# Side chains at the interface with a flavodoxin-like protein

The target is a flavodoxin-like domain-containing protein from unclassified Clostridia.

Target sequence: MKILIAYYSKTGNTQFVAEKLAEELSKENTVEVKKIELKKPLGIFKGSWEAIRGKEPEILDLGISPADYDMVCIGCPIWAFNPHPAFNSIVSQCGSLSGIKTAVFATHGGQKKNALGKMVERVKDKGAEKVLYADFMVEDKEKTARKIESFAINLLSGF

Starting minibinder sequence: DLEKIIKKFEEFIKEVIEDFIEEVKEIPKKKGKNSKKELKELAKDFKMLIEGIKEFFIQELKKNA

Computed backbone of the complex, before any changes:
């Protein structure tokens, strides 16, 4: 399969997950990894406010079409119990996800659960049908790496 | 480290309170008679943010005690 992993990361936690996921999926697939950048940095307060409000901050152009891939994985950190607002911007730039295997993933420090549901809803609003998802607490990197491996297996077999 | 906490408070005021005020001003202009529902949602969302920020500043003060 040709797989896209697009993600936003502020402190490196989401980047760690995305890179490990790409490593696992690349064993049998072609994987492209895109780190998304905001046009203007968001501090934790404004970013948390925009996460709560469901805003879509400006991001640099993805330069890609999801229709060129068999699978798209979109990741972000969770801020203030919501997906980081850059996630909303990535999904908006994707356009239609109809007919594309879609997954979402999030990193957090232990708070979380409704944020994944919001992420799933946003990609379903773009036409994704069955959405696989996972969340990660990156503080224990060895445990997280094993959970990433399990997620990679699910992505390859669970659609 | 108190200077760091003060800077975080200044950031909160500048970046969040100003945005909140702008939304309070803009909702009546955009929504007309539907403004009451939108203002209630804004207040609920602001309360959620304040609870999270309260916890953040409590933890920062503990680090500097």
């Amino acid at each position: 399969m040709k797989i896209l992993i697009a993600y936003y990361s502020k402190t490196g936690n989401t980047q760690f997950v995305a890179e490990k996921l790409a490593e696992e999926l690349s064993k049998e697939n072609t994987v492209e990894v895109k780190k998304i950048e905001l046009k203007k940095p968001l501090g934790i307060f404004k970013g948390s406010w925009e996460a709560i409000r469901g805003k879509e901050p400006e991001i640099l152009d993805l330069g890609i079409s999801p229709a060129d891939y068999d699978m798209v994985c979109i990741g972000c950190p969770i801020w203030a119990f919501n997906p980081h607002p850059a996630f909303n911007s990535i999904v908006s730039q994707c356009g239609s996800l109809s007919g594309i295997k879609t997954a979402v993933f999030a990193t957090h420090g232990g708070q979380k659960k409704n944020a994944l549901g919001k992420m799933v809803e946003r990609v379903k609003d773009k036409g994704a049908e069955k959405v696989l998802y996972a969340d990660f607490m990156v503080e224990d990197k060895e445990k997280t790496a094993r959970k990433i491996e399990s997620f990679a297996i699910n992505l390859l077999s669970g659609f | 480290d108190l200077e760091k906490i003060i800077k975080k408070f200044e950031e909160f005021i500048k970046e969040v309170i100003e945005d909140f005020i702008e939304e309070v001003k803009e909702i009546p202009k955009k929504k007309g008679k539907n403004s009451k529902k939108e203002l209630k949602e804004l207040a609920k969302d602001f309360k959620m943010l304040i609870e999270g920020i309260k916890e953040f500043f409590i933890q920062e003060l503990k680090k500097n005690a």

All structures and outcomes here are computed predictions, untested by experiment.

## The surface around target Phe45, Trp49 and Arg53

Trial 1 makes E15I+D45E+I53E in the binder. On this prediction, the swaps would make binding weaker than in the reference, meaning the best design so far, which for now is the starting one. In that design, binder Glu15 lies against target Lys46, and binder Ile53 against target Phe45. Binder Asp45 touches target Trp49 and Ile52 and forms a salt bridge with target Arg53. The variant cannot be placed reliably. A charge beside the phenylalanine ring may be costly, but no swap is isolated, and none is kept.

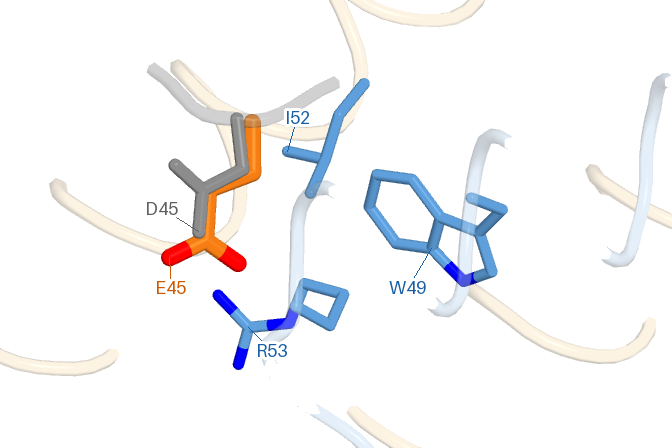
D45E, with the variant laid onto the earlier design's pose, showing the old side chain in gray, the new in orange, and target Trp49, Ile52 and Arg53 in blue. Only one of the repeated predictions is pictured each time, with dashes for its possible hydrogen bonds; the description keeps to bonds found in a majority of the models.

Trial 2 is E18K. Judged against the reference, it confers diminished predicted binding. Glu18, on the binder's first helix, has no consistent contact with the target, and the variant's position is uncertain. The swap reverses a charge, but the contacts do not explain the loss.

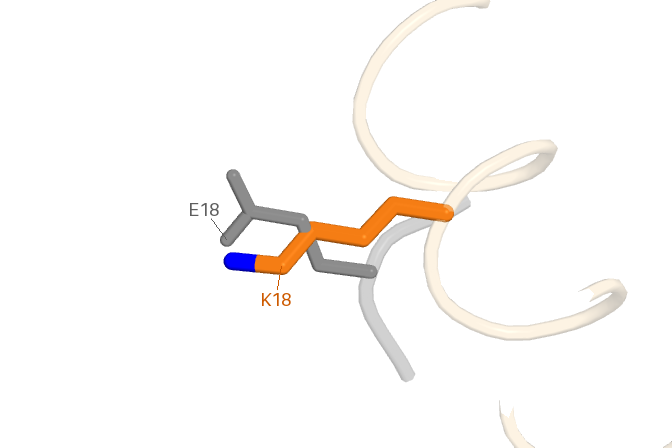
E18K on the binder, with no target residue near enough to be drawn.

Trial 3 evaluates E23D. This binder is predicted to bind more weakly than the reference. Binder Glu23, also on the first helix, forms salt bridges with target Arg53 and Lys55. Aspartate keeps the charge on a side chain one carbon shorter. Reach may matter in this particular design, but without a dependable model of the complex we cannot say that the bridges break.

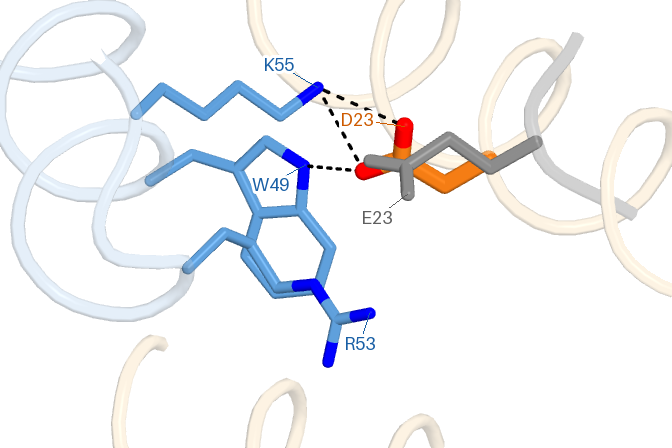
E23D shown with target Trp49, Arg53 and Lys55.

In trial 4, with E23S+L49V+I53N in place, the target is expected to be engaged worse than by the reference. Serine removes the charge that binder Glu23 offers target Arg53 and Lys55. On the second helix, valine shortens binder Leu49, which rests against target Ser48, Trp49 and Ile52, while asparagine puts a polar group where binder Ile53 meets target Phe45. Any of these could contribute, and no reliable arrangement emerges for the variant.

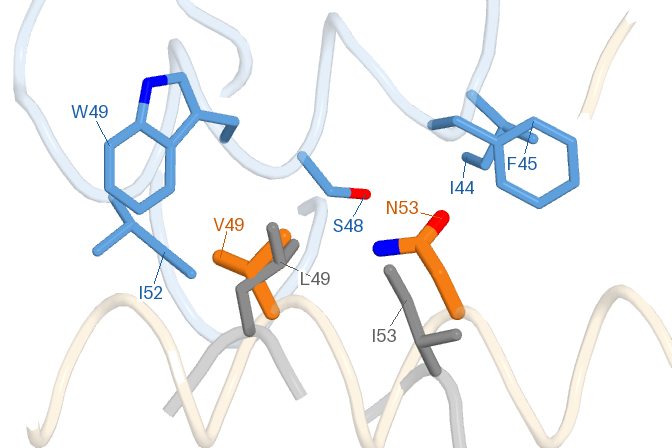
L49V+I53N shown with target Ile44, Phe45, Ser48, Trp49 and Ile52.

In trial 5, the V16L variant underperforms the reference in modelled binding. Binder Val16 touches the rings of target Phe45 and Trp49. Leucine is also hydrophobic, but longer and differently branched, so it may fit poorly as long as this position lies against those rings. Its own contacts cannot be established. The starting design remains the reference.

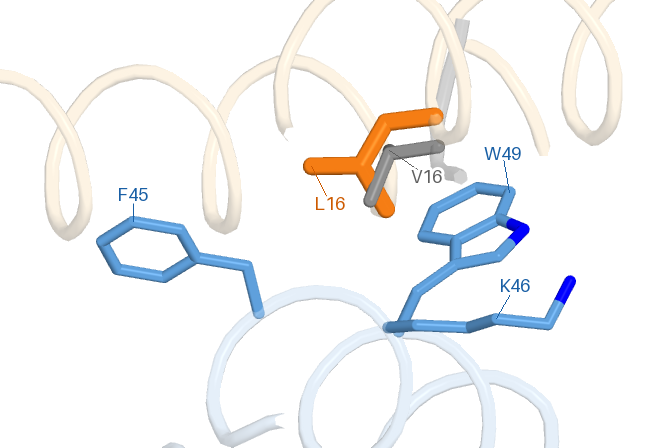
V16L shown with target Phe45, Lys46 and Trp49.

## The target's helix and the loop at Ala80 and Phe81

Trial 6 is G52L. On this prediction, the swap would make binding stronger. Gly52, on the binder's second helix, has no side chain and no lasting contact with the target, whereas leucine reaches target Ala80 and Phe81 in a loop. The gain plausibly comes from covering more nonpolar surface, and leucine also suits a helix better than glycine does. G52L is carried forward in the new reference.

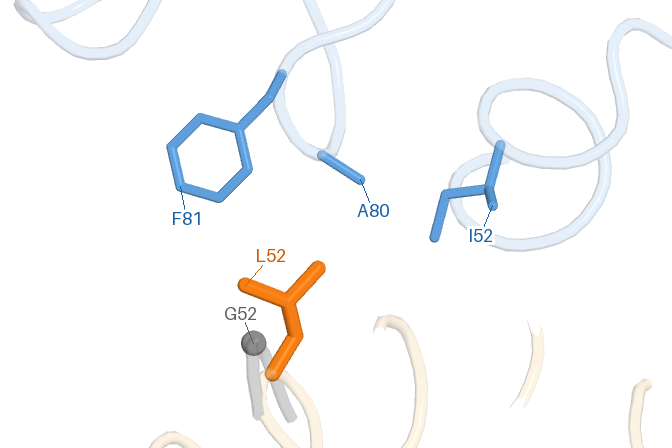
G52L shown with target Ile52, Ala80 and Phe81.

Trial 7 is L49H. Judged against the reference, it confers greatly diminished predicted binding. Like binder Leu49, the histidine touches target Ser48, Trp49 and Ile52, and it adds hydrogen bonds to the backbone of target Phe45 and Trp49. However, binder Val16 loses contact with both of those residues, and binder Leu52 loses target Phe81. A polar ring here seems to disturb the surrounding packing by more than its hydrogen bonds repay.

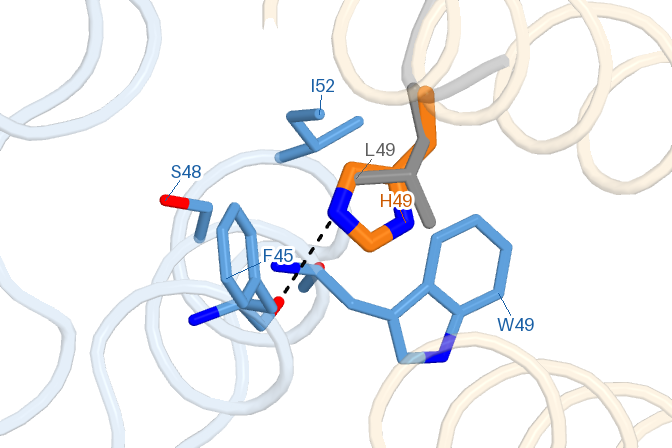
L49H shown with target Phe45, Ser48, Trp49 and Ile52.

Trial 8 evaluates V16L+D19W+L49H. This binder is computed to bind far more weakly than the reference. Tryptophan removes the charge of binder Asp19, which pairs with target Lys46 but also sits near the like charge of target Glu50. The other swaps alter contacts with target Trp49, and each has already fared worse alone. The variant's placement is unresolved, so the trial says little about tryptophan itself.

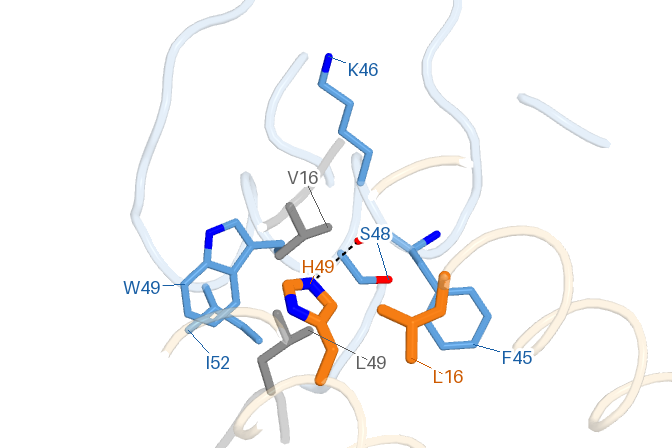
V16L+L49H shown with target Phe45, Lys46, Ser48, Trp49 and Ile52.

In trial 9, with L42R in place, the target is predicted to be engaged far worse than by the reference. Leu42, on the binder's second helix, lies against target Trp49 and Arg53. Arginine would replace that hydrophobic contact with a positive charge near another positive charge. Repulsion is a reasonable inference, although there is no trustworthy structure of the variant complex to show it.

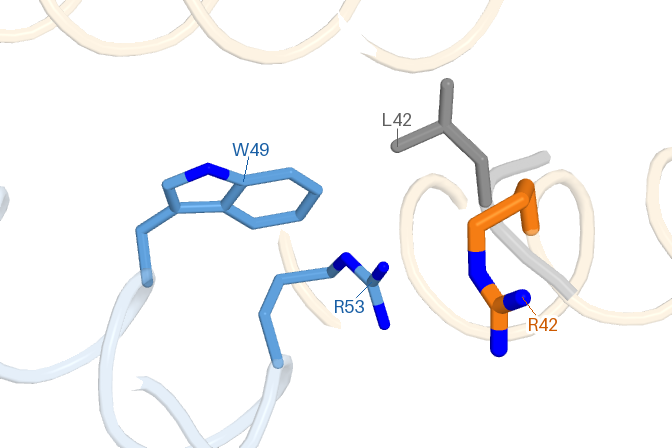
L42R shown with target Trp49 and Arg53.

In trial 10, the D45F variant's modelled binding falls far below that of the reference. Binder Asp45 touches target Trp49, Ile52 and Arg53 and pairs with the arginine's charge. Phenylalanine cannot form that salt bridge, a likely reason for the loss, though where this variant would sit is unclear. The reference still carries only G52L.

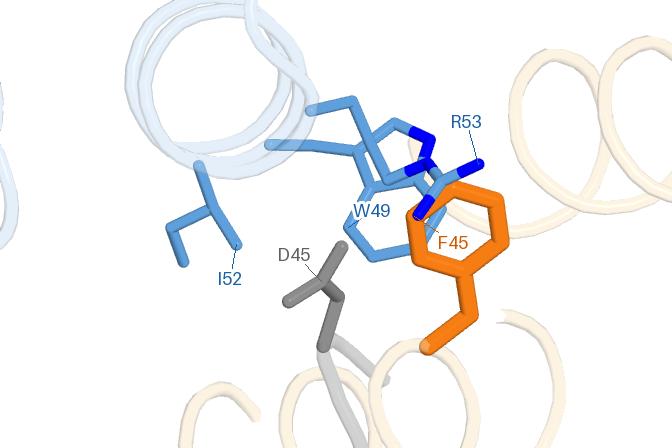
D45F, with the variant laid onto the earlier design's pose, shown with target Trp49, Ile52 and Arg53.

## The binder's helices across the target's aromatic rings

Trial 11 makes F12V+D19W+E23D. On this prediction, the swaps would make binding much stronger. Binder Val12 still touches target Phe45, as the larger phenylalanine does in the reference. Binder Trp19 gives up the salt bridge to target Lys46, removes the like charge near target Glu50, and lies across target Phe45, Lys46 and Trp49. Binder Asp23 keeps the bridges to target Arg53 and Lys55 and adds contact with target Trp49. Meanwhile, binder Lys8 and Val16 lose target Phe45, and binder Glu15 loses target Lys46.

The broad tryptophan ring may cover this surface better, with smaller neighbours accommodating it, but the credit belongs to the set. Notice that E23D fares worse alone and D19W appears in an earlier losing combination, so context matters. All three swaps join G52L in the new reference.

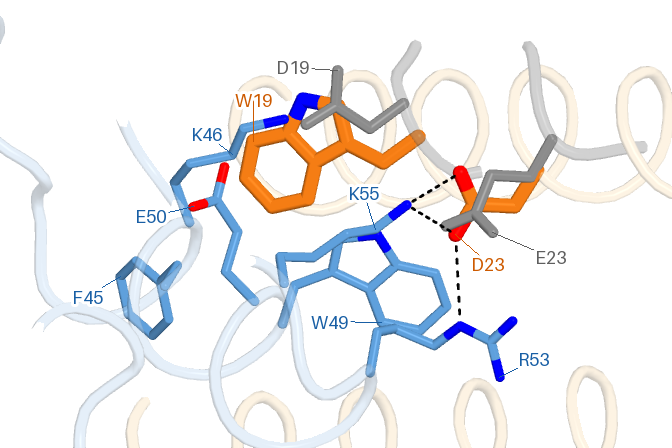
D19W+E23D shown with target Phe45, Lys46, Trp49, Glu50, Arg53 and Lys55.

Trial 12 is F20E+L49A+F56I. Judged against the reference, it confers sharply diminished predicted binding. Binder Phe20 only grazes target Trp49, whereas glutamate brings a charged side chain against it. Binder Ala49 keeps target Trp49 but no longer reaches target Ser48 or Ile52, and binder Ile56 retains the contact with target Phe45. Elsewhere, target Trp49 gains binder Val16 and loses binder Phe46, while binder Met48 gains target Phe81. Thinner packing and a charge in hydrophobic surroundings are plausible causes that this trial cannot separate.

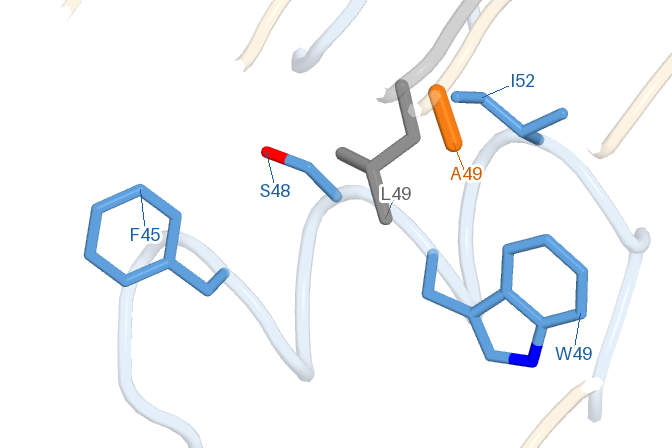
L49A shown with target Phe45, Ser48, Trp49 and Ile52.

Trial 13 evaluates V16L+E41K+E51S. This binder is expected to bind about as strongly as the reference, which stays unchanged. Binder positions 16 and 51 make no persistent target contact before or after. That may be why Leu16 is tolerated here, unlike in trial 5, where it replaces a contacting valine. Binder Glu41 only brushes target Arg53, and lysine puts a like charge near it with no evident net cost in this combination.

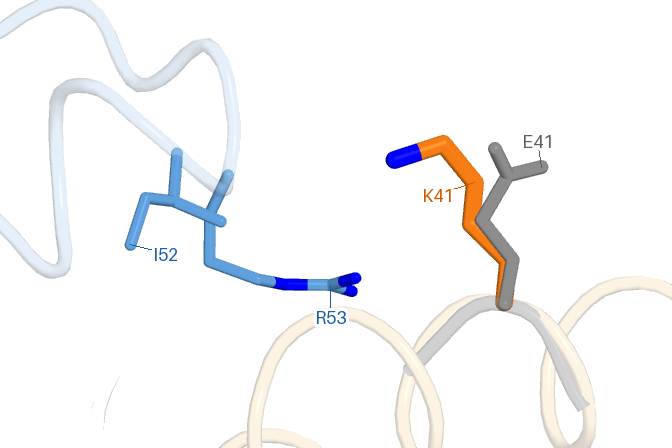
E41K shown with target Ile52 and Arg53.

In trial 14, with V12Y+L52V+I53Y in place, the target is modelled as engaged far worse than by the reference. Binder positions 12 and 53 still touch target Phe45, and binder position 52 still touches target Ala80, so the contacts do not explain the drop. Bulky tyrosines may crowd the target's ring, or valine may cover the loop less well, but both ideas are conjecture.

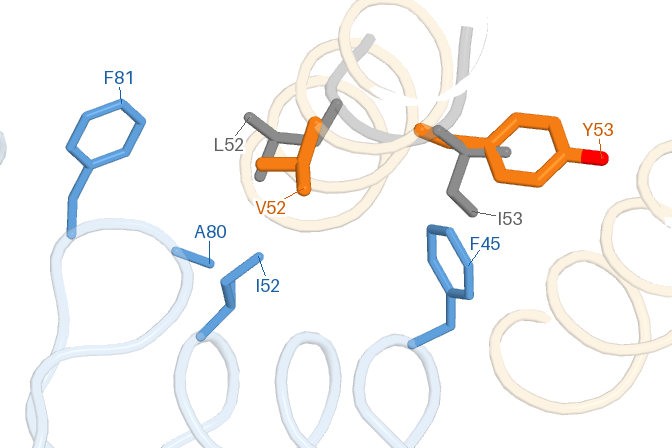
L52V+I53Y shown with target Phe45, Ile52, Ala80 and Phe81.

## The second helix opposite target Arg53 and Phe45

In trial 15, the D45K variant underperforms the reference by a wide margin in predicted binding. Binder Lys45 keeps the aspartate's contact with target Ile52, but the salt bridge to target Arg53 gives way to neighbouring positive charges. Binder Asp23 gains a hydrogen bond to target Trp49 and packing against target Arg53, apparently too little to compensate. Unlike the reversal at binder position 41, this one destroys a salt bridge, which may explain the difference.

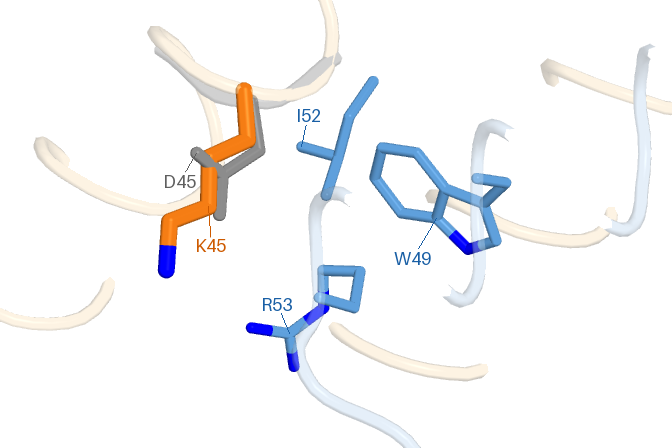
D45K shown with target Trp49, Ile52 and Arg53.

Trial 16 is F56Y. On this prediction, the swap would leave binding about the same. Either ring at binder position 56 rests against target Phe45, and in the variant binder Met48 also reaches target Phe81. The added hydroxyl seems to be tolerated without offering an advantage, so the reference keeps Phe56.

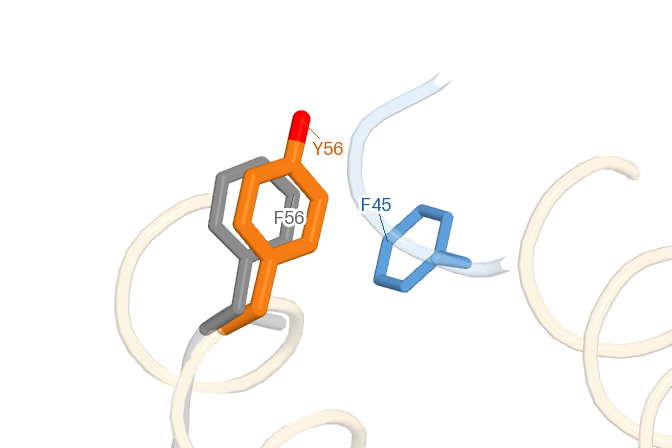
F56Y shown with target Phe45.

Trial 17 makes D45F again, now on the current reference. Judged against that design, it confers greatly diminished predicted binding. The binder's new ring touches target Trp49, Ile52 and Arg53, but the aspartate's salt bridge is gone. Binder Asp23 gains a hydrogen bond to target Trp49, while binder Leu49 loses target Ile52 and binder Leu52 loses target Ala80. Together with trials 10 and 15, this suggests that the position suits a small acidic side chain that pairs with the arginine and leaves nearby packing intact.

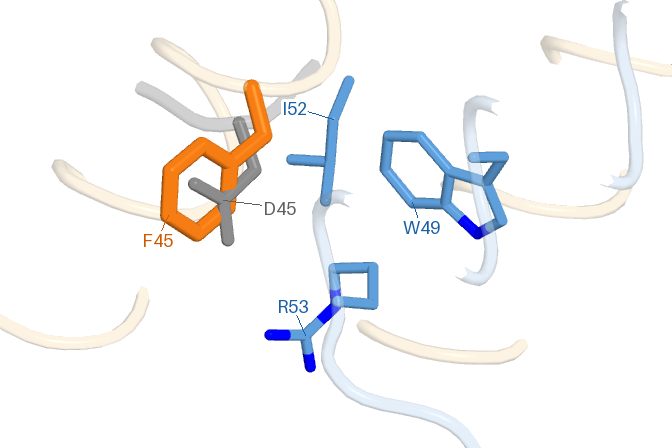
D45F shown with target Trp49, Ile52 and Arg53.

## The interface as a whole

The best design overall comes from trial 11. It carries F12V+D19W+E23D+G52L, has a confidently modelled interface, and is predicted to bind far better than the starting design.

Final sequence: DLEKIIKKFEEVIKEVIEWFIEDVKEIPKKKGKNSKKELKELAKDFKMLIELIKEFFIQELKKNA

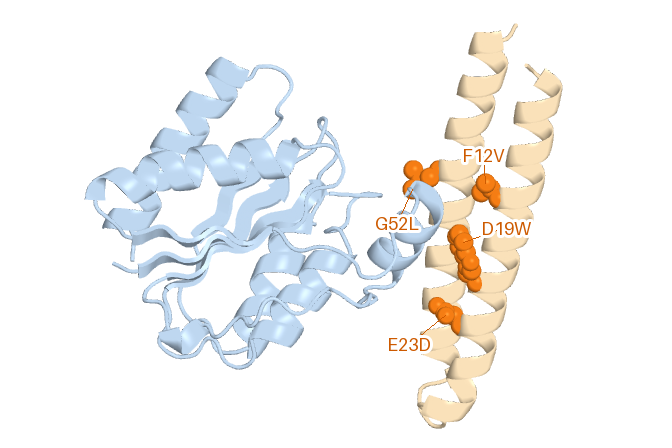
The whole final complex, with the target in pale blue, the binder in pale orange, and side chains that differ from the start as orange spheres.

The predictions favor hydrophobic cover over target Phe45, Trp49 and Ile52. Binder Val12, Ile53, Phe56 and Phe57 gather around target Phe45, with tyrosine an acceptable alternative at position 56. Binder Leu42 and Phe46 meet target Trp49, binder Met48 meets target Ile52, and binder Leu49 spans both. Leucine at binder position 52 extends this cover to the target's Ala80 loop and is the only swap that improves the design on its own. A broad aromatic side chain at binder position 19 is favored as part of the set Val12, Trp19 and Asp23.

Beside that patch, the predictions favor acidic partners for the target's positive charges: binder Asp23 for target Arg53 and Lys55, and binder Asp45 for target Arg53. They disfavor a positive charge at binder position 42 or 45, phenylalanine at 45, and histidine at 49. Shrinking binder Leu49 or replacing binder Ile53 with a polar or bulkier residue also looks unfavorable, although that evidence comes only from combined swaps.